The starting design was a nanobody against CueR, an HTH-type transcriptional regulator from Cellvibrionales, and it lay across a mostly helical face of the protein.

Target sequence: MNISQAARASGLSAKTIRYYEDIGLVVPAQRADNGYRQYGEADLDELQFLSRARQMGFDLDECRQLLSLLRDHSRHSAQARELVLEKSRQVRERIRQLKVMQRQLDDMARRCRGDDGPDCAILDDLSGGEHRHV

Starting nanobody: QVQLQESGGGLVQSGGSLRLSCAASRNINILDAVGWYRQAPGNQRELVASITRRGTTYYVDSVKGRFTISRDIAENTVYLQMNSLNPEDTAVYYCKGFTQRGDDINGYWGKGTQVTVSS

In silico complex, binder last:
């Protein structure tokens, strides 16, 4: 299949596929007689794997490690599991941070009267009312 | 806007060495990767080597063992050390910086530097 077909089948843009080839993340596609890139089933499988991994938040070097494990006959399931668990920890921490932000916004809304009066806790908080405790 | 400037090209005899530099106008770490490319007369521009922000390198087969790509963060520069040069390495060499935001890839080309290898 050509690069446009590979892009549609993998969910990656043609630019992204070329970029992945240029940084050695995937093996460069073979060229047809007319110079166009040709993608086989194995190429598409790796592109689909990368598309999924990138959507889960793995960076390029983590993706390189996962692909290395996928290609290895000895199956390094412990190494793959470790990469996934570390990503899961990172996602959990981001969820915690977002929940803190949500609670702060809810508290700001609760403390503001929402009328035309001169006092506004929301504006006071954003103007520098930082609360720092351990 | 990142601007890239190549230097270090020139004329060298077969078997010789050259070191190309790609200097960035801003902090090189804003780039997710930098690649060196070359274009011989009548050919398309082709990749030679690349390096990611984290330092992972990739080389095409024709230059493996002869060329080394590296970064100097303090100097905002990416280098291409070219050893054991032969006349087939004669080309204009370009560096390209990449930024990736999701599925959006932006590339920033340098102007190129001529490398000529005499027999």
């Amino acid at each position: 299949m050509n690069i446009s077909q590979a892009a549609r089948a993998s969910g990656l843009s043609a630019k992204t596929i070329r970029y992945y080839e240029d940084i050695g993340l995937v093996v460069p596609a073979q060229r047809a007689d007319n110079g166009y890139r040709q993608y086989g089933e194995a190429d598409l499988d790796e592109l689909q794997f990368l598309s999924r991994a990138r959507q889960m938040g793995f960076d390029l070097d983590e993706c390189r490690q996962l692909l290395s494990l996928l290609r290895d006959h000895s199956r390094h399931s412990a190494q793959a599991r470790e990469l996934v668990l570390e990503k899961s920890r990172q996602v959990r921490e981001r969820i915690r941070q977002l929940k803190v932000m949500q609670r702060q916004l809810d508290d700001m809304a609760r403390r503001c009267r929402g009328d035309d009066g001169p006092d506004c806790a929301i504006l006071d908080d954003l103007s520098g009312g930082e609360h720092r405790h351990v | 806007q990142v601007q890239l400037q190549e230097s270090g090209g020139g004329l060298v005899q077969s078997g010789g060495s050259l070191r190309l530099s790609c200097a960035a106008s801003r902090n090189i770490n804003i780039l997710d990767a930098v690649g060196w490319y070359r274009q011989a007369p009548g050919n398309q521009r082709e990749l030679v080597a690349s390096i990611t922000r984290r330092g992972t390198t990739y080389y095409v087969d024709s230059v493996k063992g002869r060329f080394t790509i590296s970064r100097d963060i303090a100097e905002n520069t990416v280098y291409l050390q070219m050893n054991s040069l032969n006349p087939e390495d004669t080309a204009v060499y370009y560096c390209k910086g990449f930024t990736q935001r999701g599925d959006d890839i932006n590339g920033y080309w340098g102007k190129g530097t001529q490398v000529t290898v005499s027999s």

Residues are numbered sequentially along each chain, not by an antibody scheme. All structures and binding outcomes here were computed, and none was measured.

CDR3 covered the target's Ser13, Lys15, Thr16 and Tyr19, while framework residues Tyr37 and Leu47 met its Asp22. CDR2 ran from the target's Asp22, Ile23 and Gly24 to a charged patch containing Asp59, Asp61 and Arg64. Each trial mutated the best design so far, called the parent sequence.

Trial 1 was Y58F/Q100E. The binder's Tyr58 rested on target Ile23 and Gly24, while Gln100 lay against target Tyr19 and hydrogen-bonded to target Arg54. The model predicted essentially unaltered binding, and the parent sequence stayed. Phe58 kept the same packing, suggesting that the hydroxyl was dispensable. Glu100 formed a salt bridge with target Arg54 and a hydrogen bond to Tyr19, without net benefit in this pairing.

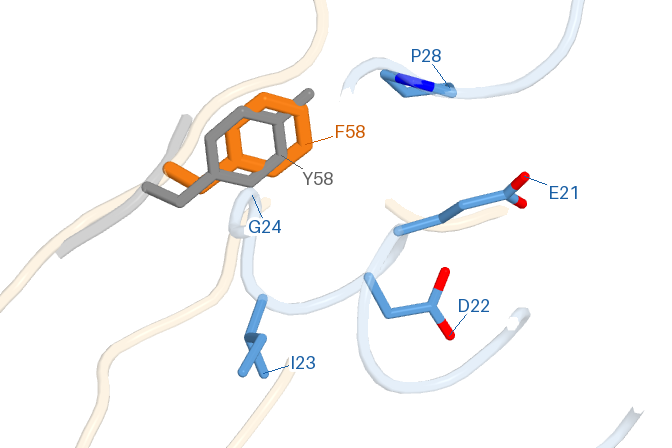
Y58F near target Asp22, Ile23 and Gly24, with the old side chain gray, the new one orange and target residues blue. Here and below, any dashes link polar atoms that lie close in one sampled model; a bond that most other predictions lack is treated as absent in the text.

Trial 2 made T56D/F98K. Thr56 hydrogen-bonded to target Asp61 and touched Arg64, and Phe98 packed against target Tyr19. Predicted association was strongly disfavored relative to the parent sequence, and no reliable pose emerged. An acid beside Asp61 and a charge replacing an aromatic contact were both plausible causes.

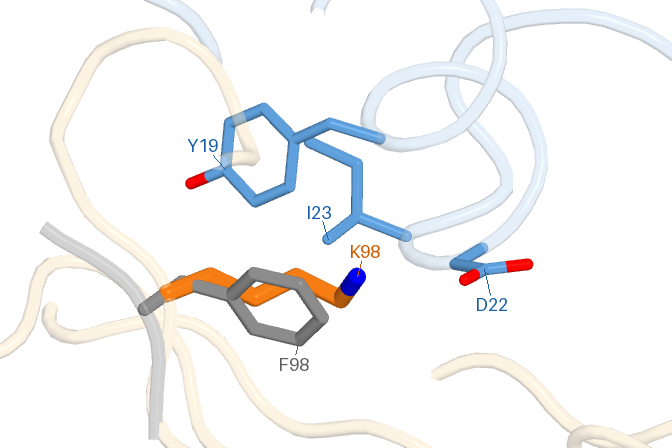
F98K, laid onto the earlier pose, with target Tyr19, Asp22 and Ile23.

Trial 3 combined T56S/T99I, changing the threonine beside target Asp61 and Arg64 and another that made no lasting contact. The variant was predicted to bind more avidly and became the parent sequence. Ser56 hydrogen-bonded to both target residues, engaging Asp61 through its backbone too, while Ile99 found no steady partner. The binder's Leu47 and Ser50 gained contacts with target Ile23, and Tyr37 switched to the backbone of target Asp22. Removing threonine's branch may have let CDR2 settle, although neither mutation was tested alone.

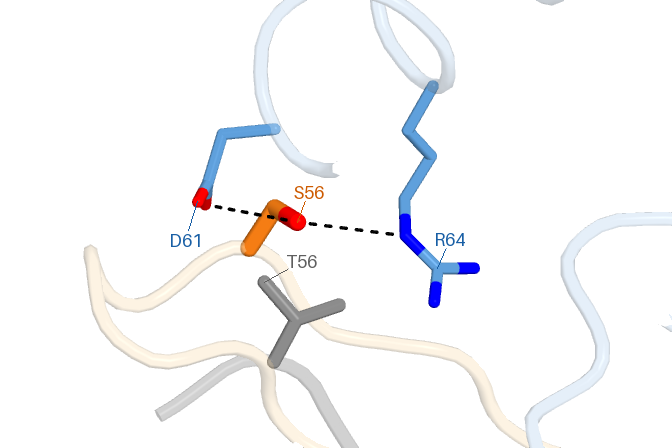
T56S beside target Asp61 and Arg64.

Trial 4 introduced R54Q/S56Y. The binder's Arg54 formed salt bridges with target Asp59 and Asp61, and Ser56 bridged Asp61 and Arg64. Modelled affinity held about steady, so the parent sequence was retained. Gln54 made no lasting contact, and Tyr56 simply leaned on target Arg64. Renewed framework packing on target Asp22 may have offset the lost polar bonds.

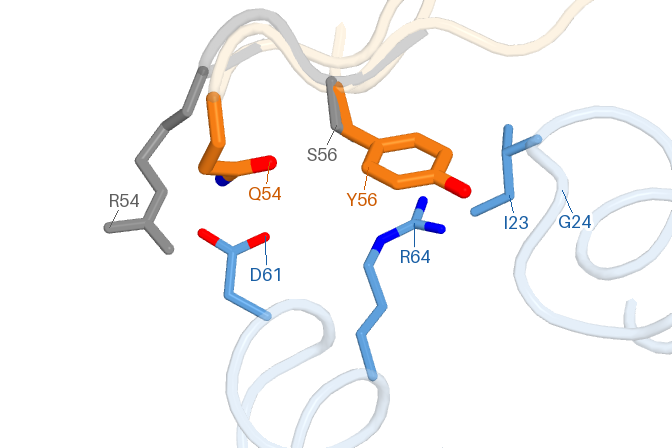
R54Q/S56Y near target Ile23, Gly24, Asp61 and Arg64, with the old binder laid onto the new pose.

Trial 5 tested D103Q/I105D. Asp103 touched target Ser13, while Ile105 packed against target Lys15, Thr16 and Tyr19 and made a backbone hydrogen bond to Lys15. Computed binding strength was far lower than for the parent sequence. The pose shifted, Gln103 had no steady partner, and Asp105 hydrogen-bonded to target Ser13 and Thr16. These bonds probably could not replace isoleucine's nonpolar packing.

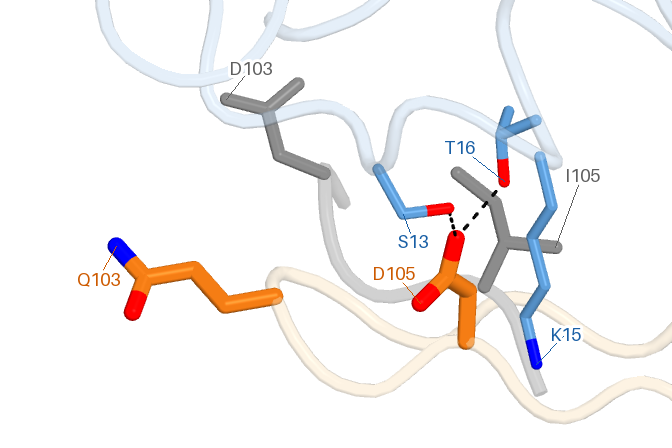
D103Q/I105D near target Ser13, Lys15 and Thr16, with the old binder laid onto the new pose.

Trial 6 was S56P/Y58F, replacing the serine bonded to target Asp61 and Arg64 and the tyrosine on target Gly24. The model predicted impaired binding. Phe58 still covered Gly24, but Pro56 only packed against Asp61. Since tyrosine at position 56 had also given up the hydrogen bonds without a net penalty, proline's constrained backbone and missing amide hydrogen were the likelier problem.

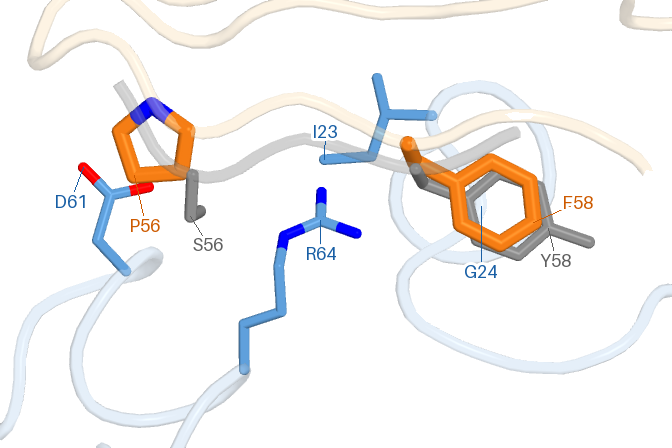
S56P/Y58F with target Ile23, Gly24, Asp61 and Arg64.

Trial 7 made R54V/I105P. The binder's Arg54 paired with target Asp59 and Asp61, and Ile105 sat against target Lys15, Thr16 and Tyr19. For this binder, predicted association was heavily disfavored, with no dependable pose. Proline can neither donate a backbone hydrogen bond nor pack like isoleucine, which may explain the result, though Val54 could have contributed.

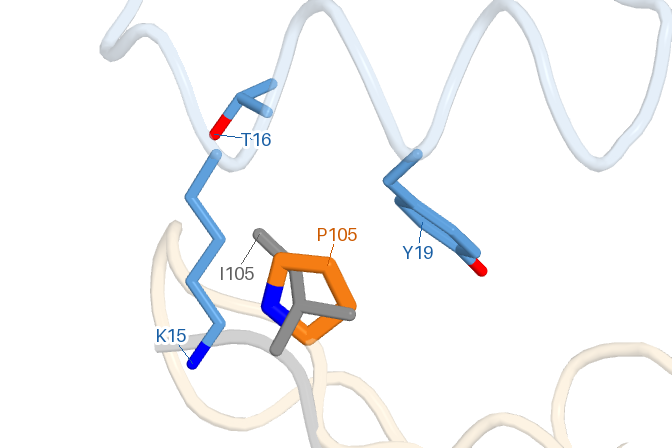
I105P with target Lys15, Thr16 and Tyr19.

Trial 8 combined R54G/Y58T, removing the arginine paired with target Asp59 and Asp61 and the ring over target Gly24. The variant was expected to bind less avidly than the parent sequence. Gly54 made a backbone hydrogen bond to Asp61, and Thr58 touched Gly24 and bonded to target Arg64. However, the binder's Leu47 left target Ile23, and threonine may have covered this area less effectively than a ring.

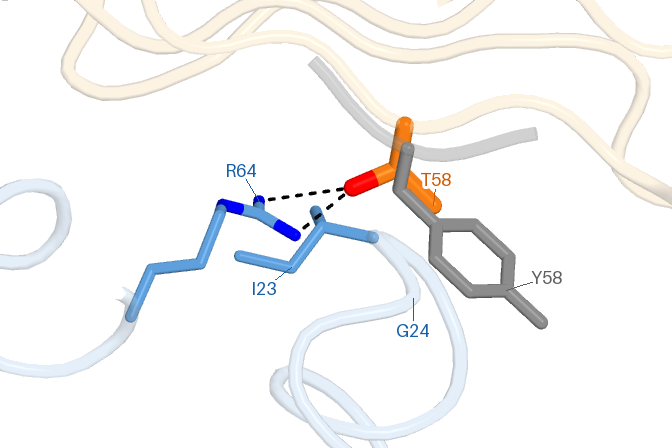
Y58T near target Ile23, Gly24 and Arg64.

Trial 9 introduced T57I/Y58R. Thr57 only grazed target Arg64, and Tyr58 lay on target Gly24. Modelled affinity fell sharply. Ile57 remained peripheral, while Arg58 packed against Gly24 and Arg64 and approached target Arg71, suggesting repulsion between positive charges. The binder's Arg54 also lost its salt bridge to target Asp61.

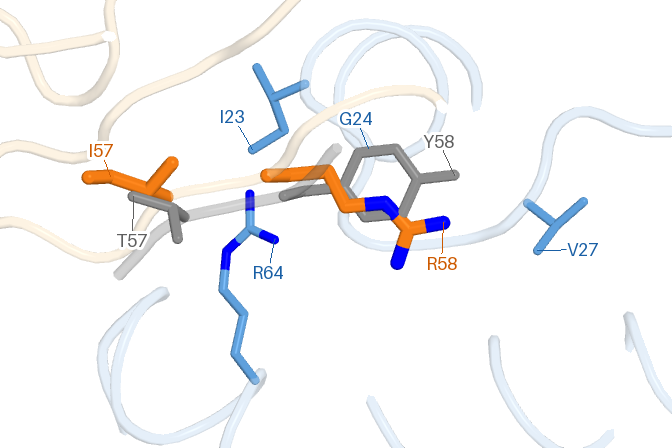
T57I/Y58R with target Ile23, Gly24, Val27 and Arg64.

Trial 10 tested D32Y/Y58E. Asp32 of CDR1 brushed target Tyr19 and Leu60, and Tyr58 again started on target Gly24. Predicted binding strength was far below that of the parent sequence, and the model found no convincing pose. Position 58 may suit neither charge, but crowding by Tyr32 was also possible.

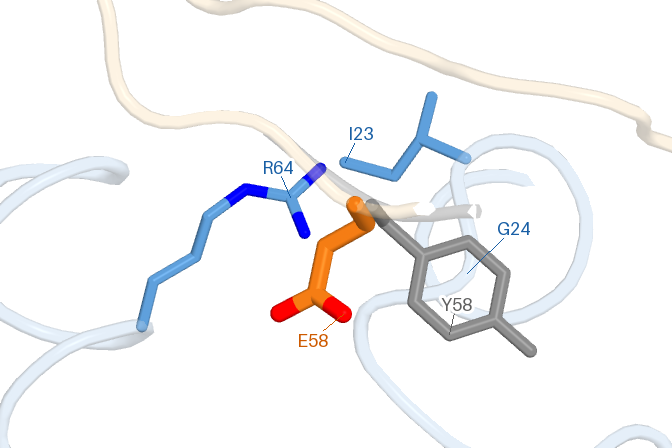
Y58E near target Ile23, Gly24 and Arg64.

Trial 11 was G55D/D103G. Gly55 lay just within reach of target Asp61, and Asp103 touched target Ser13. The model predicted weakened binding. Neither new residue held a contact, and the binder's Gln100 lost its packing on target Tyr19. Asp55 may have been repelled by Asp61, or Gly103 may have loosened CDR3.

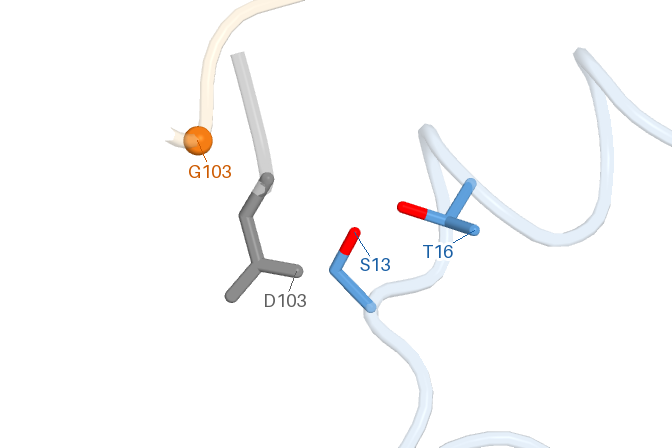
D103G beside target Ser13 and Thr16.

Trial 12 made T52L/Q100E. Thr52 packed on target Leu60 and hydrogen-bonded to Asp61, while Gln100 rested on target Tyr19. Predicted association was favored, and this variant became the parent sequence. Leu52 spread across target Leu60, Asp61 and Arg64, and the backbones of binder Gly55 and Thr57 gained hydrogen bonds to Asp61 and Arg64, respectively. Glu100 again bonded to target Tyr19 and Arg54. Its neutral showing in trial 1 hinted that leucine's broader packing mattered more, but the two were not separated.

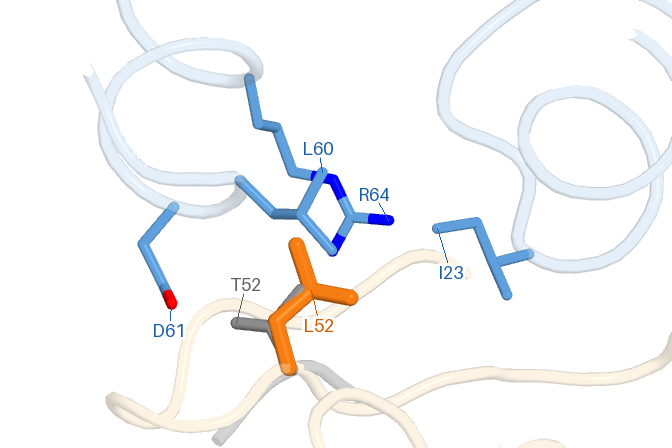
T52L among target Ile23, Leu60, Asp61 and Arg64.

Trial 13 combined R54G/Y58F. The binder's Arg54 now formed salt bridges with target Asp59 and Glu62 and a backbone hydrogen bond to Asp61, while Tyr58 covered target Gly24. The variant was predicted to bind about as well as the parent sequence, which was kept. Gly54 preserved the backbone bond and Phe58 the packing. The salt bridges apparently added little, as is common near solvent, which pointed toward Thr58 as the liability in trial 8.

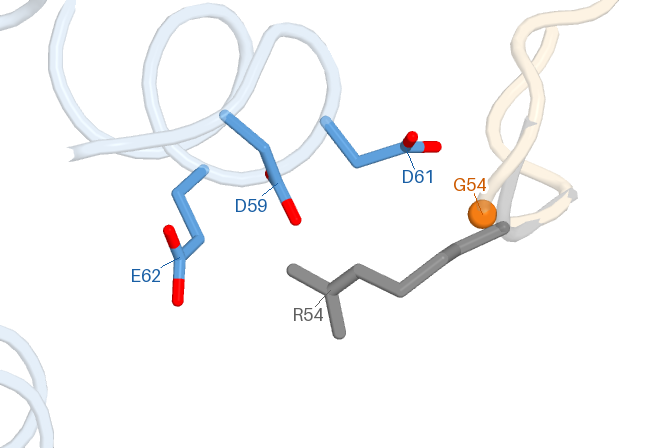
R54G beside target Asp59, Asp61 and Glu62.

Trial 14 introduced D32N/R54G, changing the aspartate that skimmed target Tyr19 and Leu60 and the arginine paired with target Asp59 and Glu62. Computed affinity stayed about level, and the parent sequence stood. Asn32 remained marginal, and Gly54 again bonded to target Asp61 through its backbone. Neither charge seemed essential.

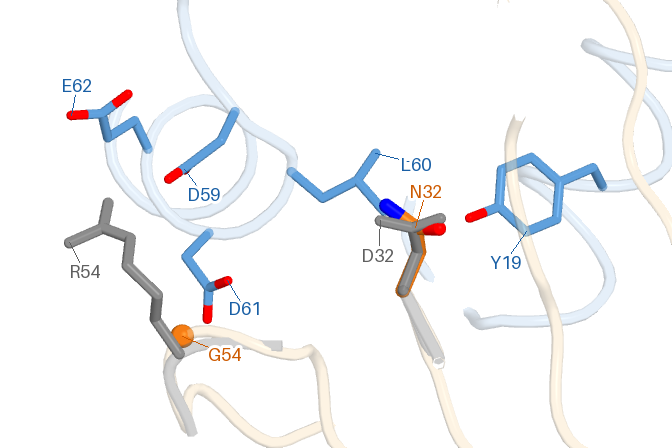
D32N/R54G with target Tyr19, Asp59, Leu60, Asp61 and Glu62.

Trial 15 tested L52Q/D103Y. Leu52 packed on target Leu60, Asp61 and Arg64, whereas Asp103 now scarcely reached target Ser13 and Thr16. Predicted binding strength was lower than for the parent sequence. Tyr103 stayed at the margin. Gln52 hydrogen-bonded to target Arg64 and the Leu60 backbone, but binder Ser50 and the backbones of Ser56 and Thr57 lost their bonds to Arg64. The polar side chain may have competed with its own neighbors.

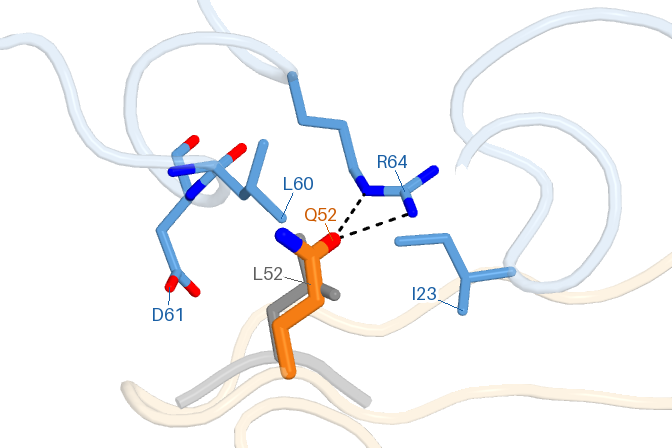
L52Q among target Ile23, Leu60, Asp61 and Arg64.

Trial 16 was S50G/G55V. Ser50 packed on target Ile23 and hydrogen-bonded to its backbone and to Arg64, while the Gly55 backbone bonded to target Asp61. The model predicted severely impaired binding and gave no trustworthy pose. Losing the hydroxyl or forcing a branched residue into the CDR2 turn could each have been responsible.

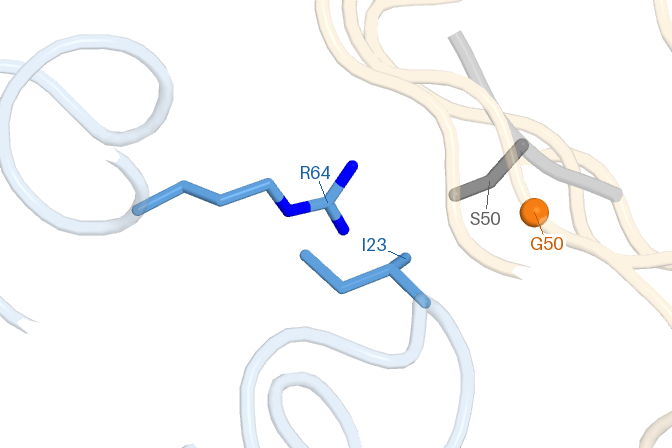
S50G near target Ile23 and Arg64.

The best design came from trial 12 and carried T52L/T56S/T99I/Q100E. It had a confidently modelled interface and was predicted to bind far better than the starting nanobody.

Final sequence: QVQLQESGGGLVQSGGSLRLSCAASRNINILDAVGWYRQAPGNQRELVASILRRGSTYYVDSVKGRFTISRDIAENTVYLQMNSLNPEDTAVYYCKGFIERGDDINGYWGKGTQVTVSS

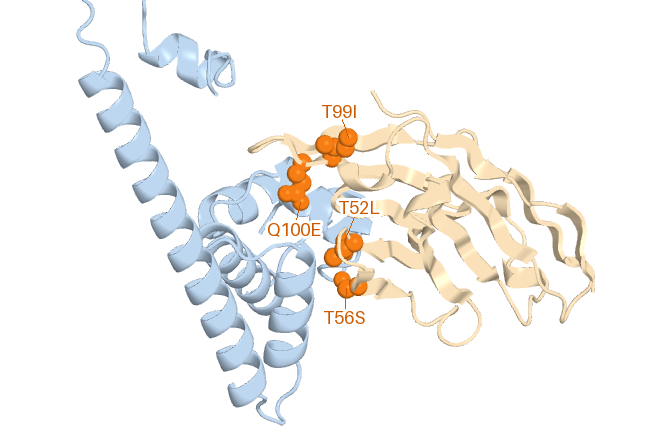
The final complex, with the target pale blue, the binder pale orange and side chains that differ from the start as orange spheres.

The predictions favored a binder that gripped two patches of this target. Around target Lys15, Thr16, Tyr19 and Ile23, they favored nonpolar packing from Phe98 and Ile105, with Glu100 reaching target Tyr19 and Arg54. Around target Leu60, Asp61 and Arg64, they favored a hydrophobic Leu52 surrounded by small residues, Ser50, Gly55 and Ser56, that offered hydroxyl or backbone hydrogen bonds. Between the patches, binder position 58 did best with an aromatic ring over target Gly24, whereas the binder's Arg54 could give way to glycine or glutamine.

Although mutations were always paired, the predictions argued against charge at binder positions 58, 98 and 105, acids at 55 or 56 beside target Asp61, proline at 56 or 105, glutamine at 52, and disturbing Ser50 and Gly55 together. Extra hydrogen bonds or salt bridges did not by themselves signal stronger predicted binding.